# Nanobody interface review: Saprospiraceae dihydrofolate reductase

The target is dihydrofolate reductase from Saprospiraceae: MTISCIVAMNDGGCIGLNNALPWHLPADLMFFKKHTMGHHLLMGRKCFDSIGRALPGRTNIIVTRNPEFAISDCLIVGSIGEGILRARERGEQELFIIGGGQIYNQSKALWNKLYLTLVGNHGPCDTYFPELSLDRWTLDSREDREPDGKNPLPHSFRIYSKKTAHPG

The starting nanobody, numbered sequentially along its chain: QLQLVESGGGLVQAGGSLRLSCTASGSTVFMGWFRQGPGKEREFVAYIIVGNGNTYYADSVKGRFTISRDNAKNTLYLQMNSLKSEDTAVYYCAAQKGPYDPDYVWGKGTRVTVSS

In silico complex, binder last:
């Protein structure tokens, strides 16, 4: 099973402000939907609260230590490891870790693939992507985009794979 | 169903001011203004993120236009100062219901004509 991180951030690593996205970029939302549709999503409780509902067409796994937390359309787990196990047992081929910052930081050692949107925006920020050295990652694709009639910000879609141990 | 109703369009002389309004019938996470000038494609003007108040402006309007929102009235405003003939367009209000919904809900638009 591939464990993938998907994230949008600016060049300073900003991913959030007051439990909301710092910018509006429909192209990134389309990119997110395209790659995650039909898959398991793993997220923290604060990230779920920010989204406000289970994302349709995907299996939503929420990591929380609160035993009373229950949402009828979601899988509730006590840890990232439990969430990964639940996805694997259900036959998932590619699990997407979608945030927030604490979940990214706690899971980064486990990622095999990174879907990165770099957003050309600056401004207030209170939540950041963890430091990640890309020295052990291969850039598989890059698409640079200019603003257009729906998308007010320049952006770049990049997909990385983690360098494997020497293939057997 | 989320509905957006714009108002405040009209005819104004260059250098003048105009204020557009857009009232939403339900909750939103994003609201913004777009415009379409004669023979042009629809272009971005300004937006506000409802949850954190973050605003962003197209370069062509920065410093002349101010976007704001009245949370109690669920109403978006666009204050347009120092208007130029190139600001002549139909102005559309746009909104999103949820943070991961890529589709806009659009208003019907309000016409702004700037005469020289």

All structures and outcomes here are computed, with each verdict resting on a score for the predicted interface rather than on an experiment.

## The binder's face around target His24 and Leu29

Tyr47His, at the base of CDR2, together with Asp101Tyr in CDR3 is far inferior to the starting template by the score. Tyr47 originally rests against target Trp23, His24 and Pro152 and hydrogen-bonds to the His24 backbone, while Asp101 only grazes target Leu29. The mutant cannot be placed reliably, and neither mutation can be blamed alone.

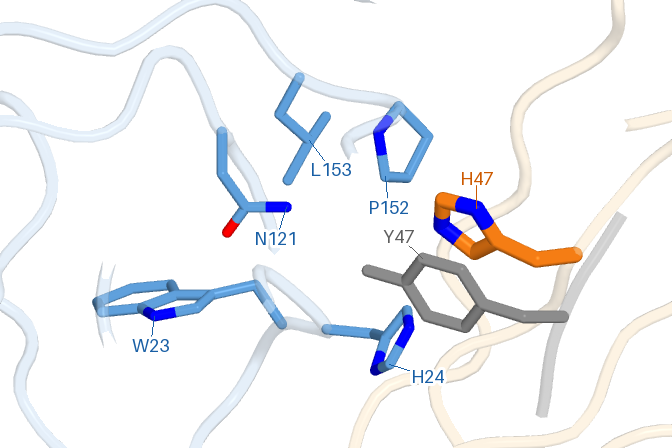
Tyr47His near target Trp23, His24 and Pro152, with the old side chain gray, the new one orange and target residues blue. Here and below, any dashes link polar atoms that lie close in one sampled model; the text goes by what most predictions agree on, which may be fewer bonds.

Asp101Val alone has a negative predicted effect. Valine stays at the margin, just brushing target Leu29 and Arg53, and binder Phe34 loses contact with target Lys150. The aspartate may support the loop's shape or offer a useful charge, but its sparse contacts do not settle this.

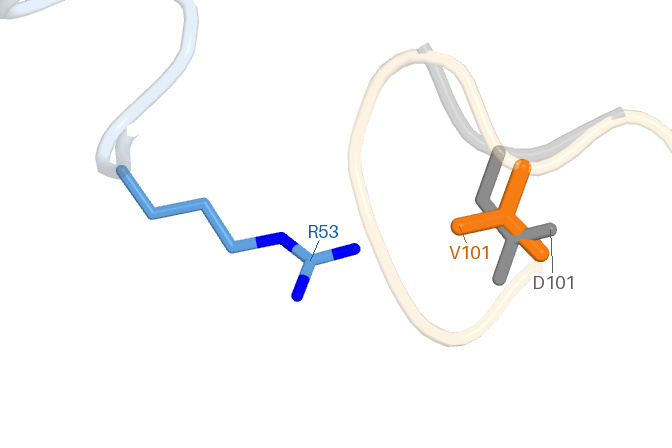
Asp101Val beside target Arg53.

In CDR1, Phe30Leu is inferior by the score. Leucine still meets target His24, but binder Ile49 shifts from that histidine to target Pro22, and binder Tyr104 loses its hydrogen bond to the target Lys150 backbone. The cost may lie in these surrounding adjustments.

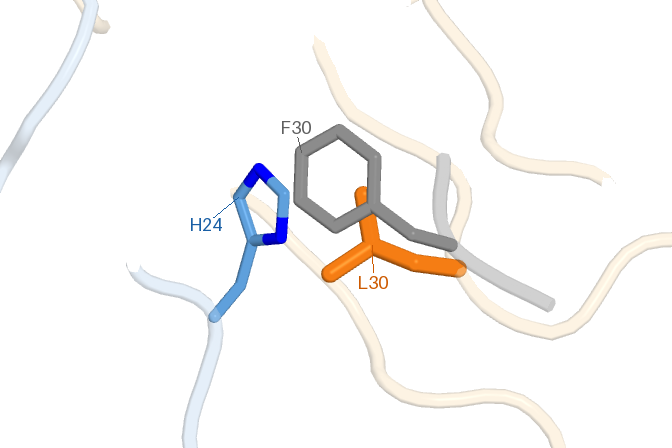
Phe30Leu beside target His24.

## CDR2 and the target loop from Leu17 to Pro22

The predicted effect of Gly51Ala with Asn54Asp is strongly negative. In the template, Gly51 lies just within reach of target Asn18, and Asn54 hydrogen-bonds to the target Pro22 backbone. The mutant has no dependable modelled position. Aspartate cannot donate that bond, and alanine may strain the turn, though the pair does not separate these possibilities.

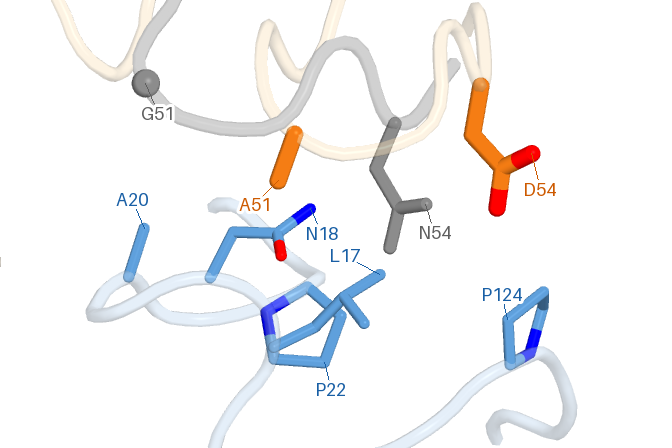
Gly51Ala and Asn54Asp near target Leu17, Asn18 and Pro22.

Combining Asn52Phe with Tyr56Phe gives a far inferior score. Asn52 normally hydrogen-bonds to the backbone of target Leu17 and Leu21, while Tyr56 lies against target Pro152 and Leu153. Phenylalanine cannot supply the asparagine's bonds, a plausible cause, but the mutant's placement is too uncertain to interpret. The starting design remains the template.

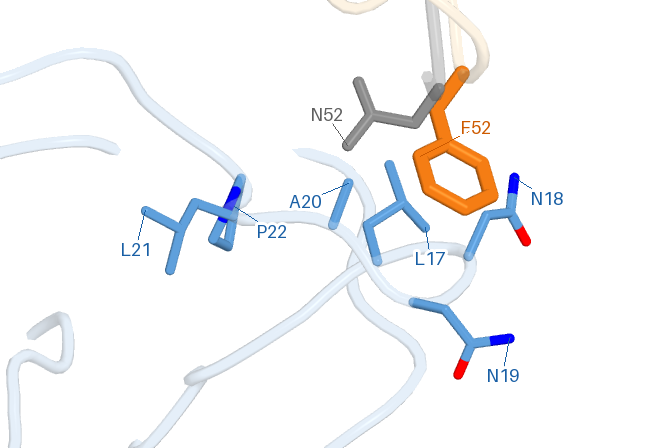
Asn52Phe, overlaid on the template's pose, beside target residues Leu17 through Pro22.

## CDR3 and the flanking contacts near target Ser50, His24 and Pro152

The mutant pairing Phe30Val with Pro99Gln is superior by the score and becomes the template. Val30 keeps the contact with target His24. Where Pro99 leans on target Ile51, glutamine reaches target Leu21, hydrogen-bonds to Ser50 and makes a backbone hydrogen bond with Arg53. Binder Phe44 and Gly51 also gain backbone bonds to target Gly149 and Asn18, respectively. The added polar contacts may explain the gain, but neither mutation is tested alone.

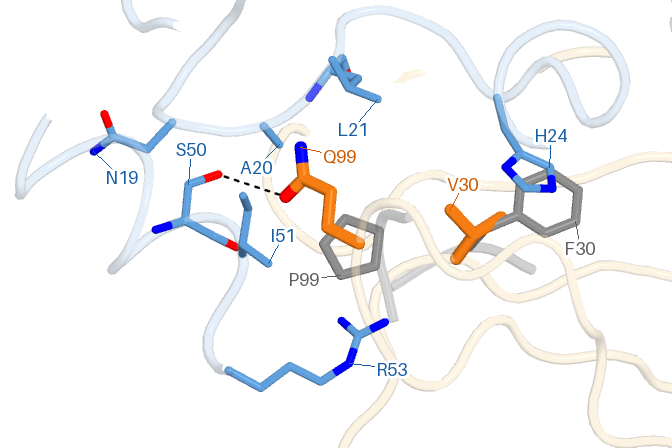
Phe30Val and Pro99Gln with target Leu21, His24, Ser50 and Arg53.

Tyr56Met, on the strand leaving CDR2, has a positive predicted effect and is carried forward. Tyr56 at this stage touches target Trp23 and Leu153 and hydrogen-bonds to the Pro22 backbone. Methionine gives up that bond and settles against target Pro152 and Leu153, suggesting that a flexible nonpolar chain suits this patch.

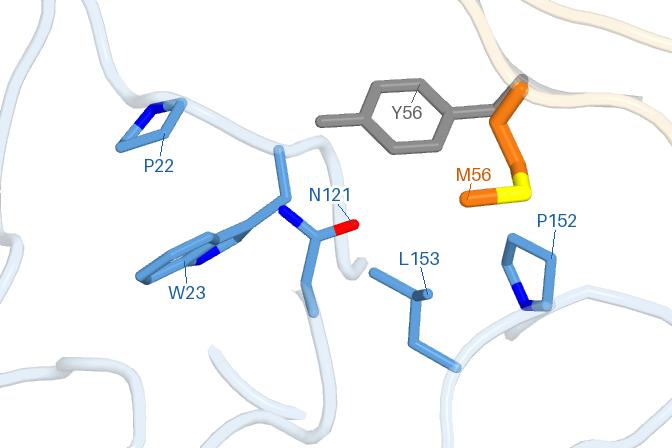
Tyr56Met among target Pro22, Trp23, Pro152 and Leu153.

At the start of CDR3, Gln96Val is superior by the score and joins the template. Both side chains contact target His24. Binder Tyr47 gains packing with target Trp23 and binder Tyr100 trades target Leu55 for Leu29, although binder Tyr104 loses its hydrogen bond to His24. A compact branched residue may let its neighbors seat better.

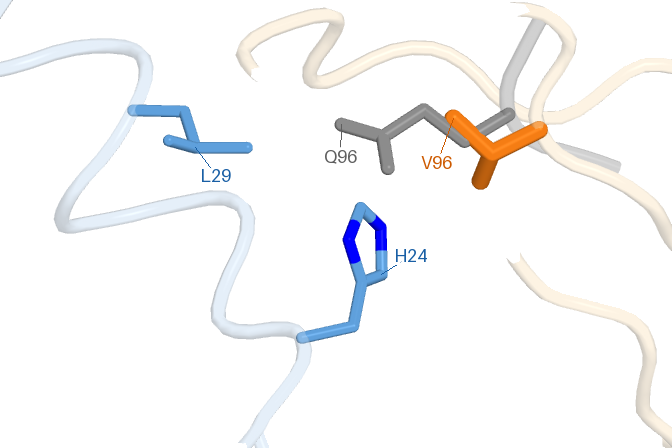
Gln96Val near target His24 and Leu29.

Tyr104Asp, at the other end of CDR3, has a negative predicted effect. The ring's contact with target His24 gives way to a salt bridge with target Lys150, while binder Val96 and Pro102 lose touch with target His24 and Pro26, respectively. The charge pair apparently does not repay the lost packing.

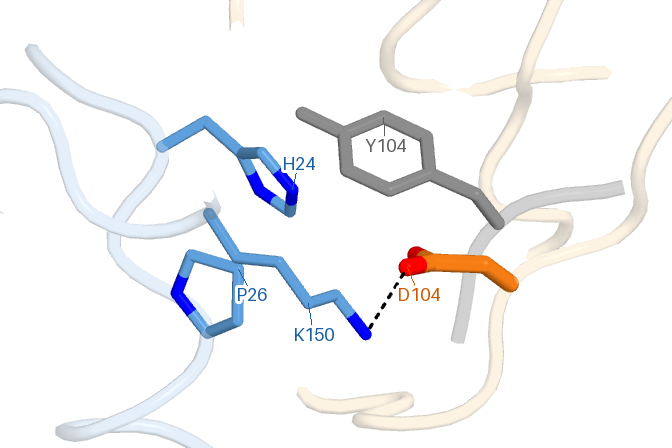
Tyr104Asp with target His24, Pro26 and Lys150.

By the score, Gln99Tyr plus Pro102Asn is far inferior to the template. Tyr99 keeps glutamine's contacts with target Ala20 and Ser50 but lacks the backbone bond to Arg53. Pro102 spans target Pro26, Leu29 and Met30, whereas asparagine reaches only Leu29. Either loss could matter, and a new salt bridge from binder Asp101 to target Arg53 does not compensate.

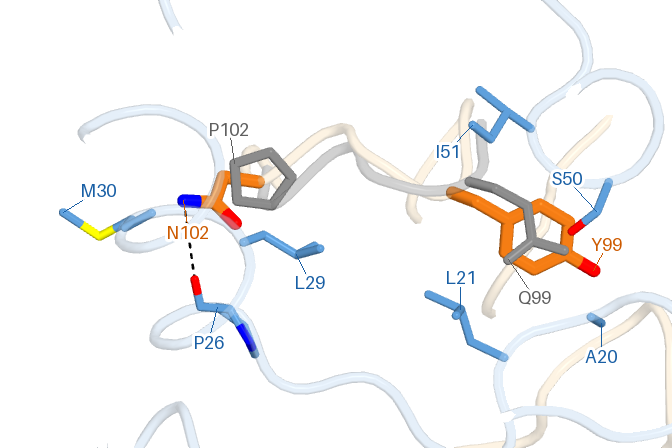
Gln99Tyr and Pro102Asn near target Ala20, Pro26, Leu29, Met30 and Ser50.

Tyr47Phe is essentially neutral by the score and is not retained. Phenylalanine loses the hydrogen bond to the target His24 backbone and the contact with Trp23, but stays against His24 and reaches Pro152. Binder Glu43 and Phe44 gain packing around target Gly149. The hydroxyl appears dispensable, perhaps because these contacts offset its loss.

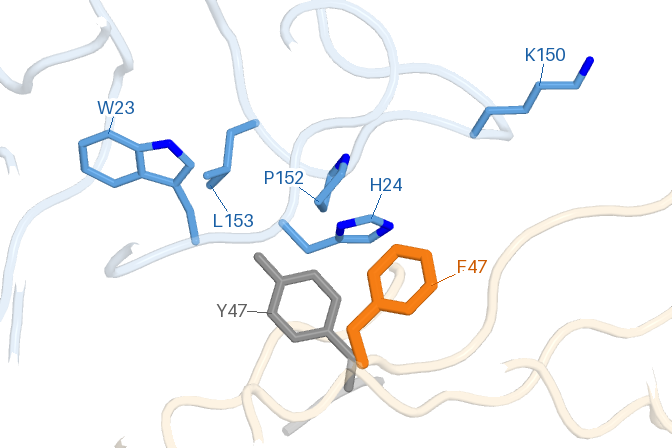
Tyr47Phe beside target Trp23, His24 and Pro152.

For Gln99Leu, the predicted effect is negative. Leucine preserves the backbone bond to target Arg53 and the contact with Ser50, exchanging Ala20 for Leu21 and Ile51. These contacts do not readily explain the decline, though a polar amide may be better suited beside the serine.

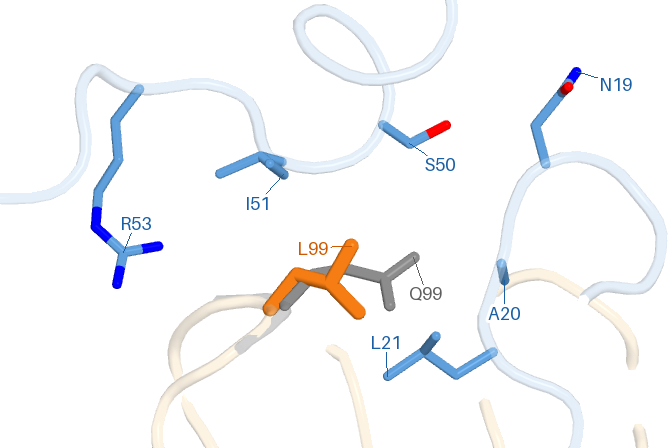
Gln99Leu among target Ala20, Leu21, Ser50, Ile51 and Arg53.

## The CDR2 turn and the aromatic residues around target His24

Gly51Phe with Asn52Leu yields a far inferior score. Both new side chains touch target Asn18, and Leu52 also lies along target Leu17, Ala20 and Pro22. However, the Gly51 bond to target Asn18 and the Asn52 bonds to the Leu17 and Leu21 backbone disappear. This target loop seems to favor hydrogen-bond partners over nonpolar cover.

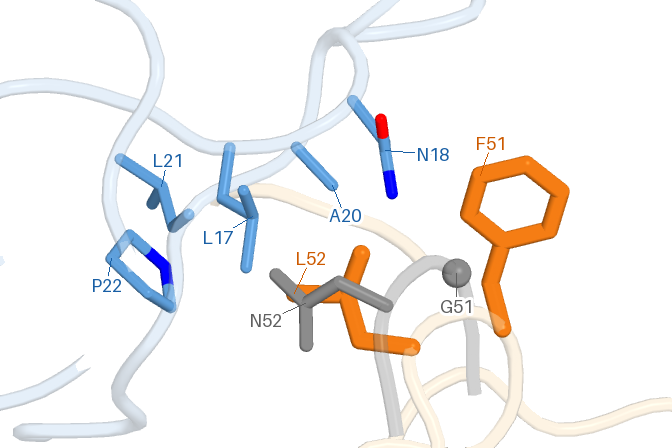
Gly51Phe and Asn52Leu against target Leu17, Asn18, Ala20 and Pro22.

Tyr104His is inferior to the template by the score. Histidine replaces tyrosine's packing against target His24 with a hydrogen bond and touches Pro26. Binder Val96, Tyr100 and Pro102 lose their respective contacts with target His24, Leu29 and Pro26. As with aspartate, the smaller polar residue may support CDR3 less well.

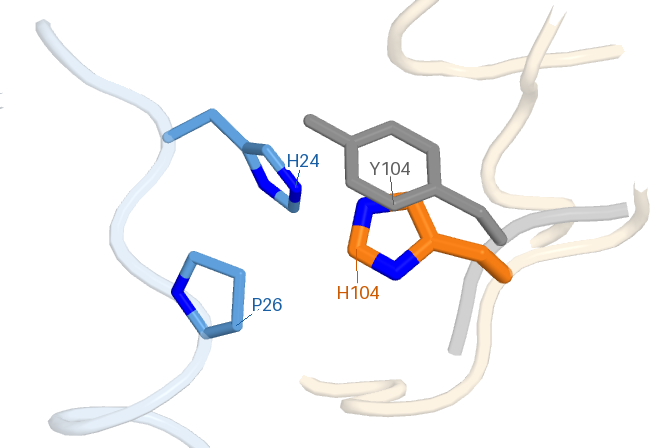
Tyr104His beside target His24 and Pro26.

Asn52Trp has a strongly negative predicted effect. Tryptophan rests on target Leu17 and Asn18 without reproducing the bonds to the Leu17 and Leu21 backbone. This single mutation supports the inference that those bonds matter, consistent with the double mutants containing Phe52 or Leu52.

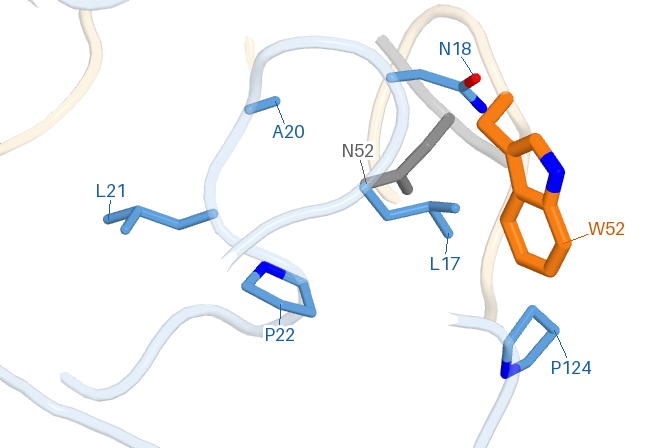
Asn52Trp near target Leu17, Asn18 and Leu21.

When Tyr47Thr and Tyr104Asn are made together, the predicted effect is strongly negative. Both tyrosines lie against target His24 in the template, and Tyr47 also bonds to its backbone and touches target Trp23. The mutant's position on the target is too uncertain to assign new contacts. Losing both rings may leave His24 poorly covered, but the share of each mutation is unknown.

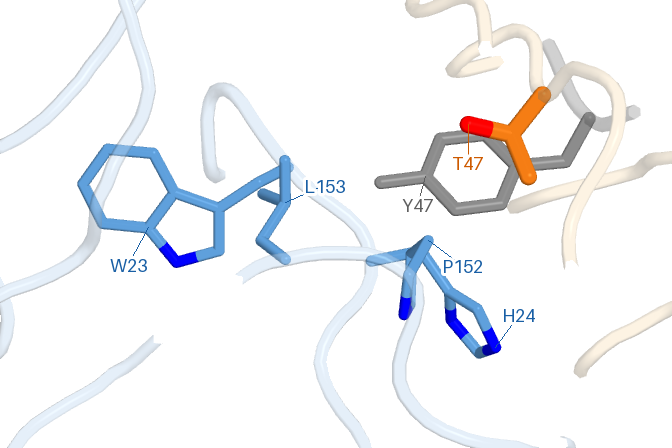
Tyr47Thr near target Trp23, His24, Pro152 and Leu153.

The Asn54Trp mutant is far inferior by the score. Its ring contacts target Pro22, Asn121 and Pro124, but the hydrogen bond to the Pro22 backbone is gone, and binder Tyr47 parts from target Trp23. A small, well-placed donor seems important here, which would also fit the double mutant containing Asp54.

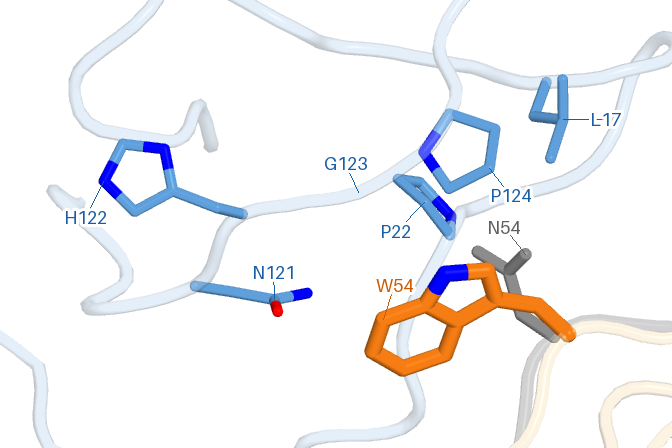
Asn54Trp with target Pro22, Asn121 and Pro124.

## The whole interface

The best design carries Phe30Val, Tyr56Met, Gln96Val and Pro99Gln. It is far superior to the start by the score, and its interface is predicted with confidence.

Its sequence is: QLQLVESGGGLVQAGGSLRLSCTASGSTVVMGWFRQGPGKEREFVAYIIVGNGNTMYADSVKGRFTISRDNAKNTLYLQMNSLKSEDTAVYYCAAVKGQYDPDYVWGKGTRVTVSS

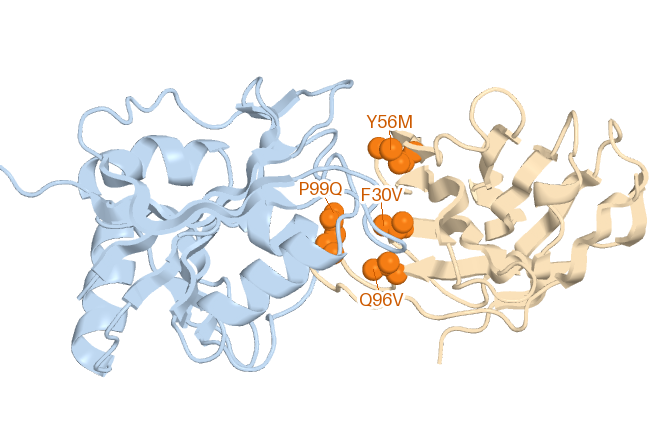
The whole complex, with the target pale blue, the binder pale orange and side chains that differ from the start as orange spheres.

The predictions favor a compact, polar CDR2 turn against target residues Leu17 to Pro22, with binder Asn52 and Asn54 bonding to the target backbone. Binder Gly51 is worth keeping, although it is only changed in pairs. Around target His24, they favor tyrosine or phenylalanine at binder position 47, valine at 96 and tyrosine at 104, with valine accommodated at 30.

Methionine is preferred at binder position 56, against target Pro152 and Leu153, and glutamine at 99, beside target Ser50. Binder Tyr100, never varied, and Pro102 cover the nonpolar surface around target Leu29.

The predictions argue against bulky nonpolar residues in the CDR2 turn, leucine at binder position 99, valine in place of Asp101, and smaller polar replacements for Tyr104. In these models, a new salt bridge or extra packing does not appear to make up for losing the CDR2 hydrogen bonds or loosening CDR3.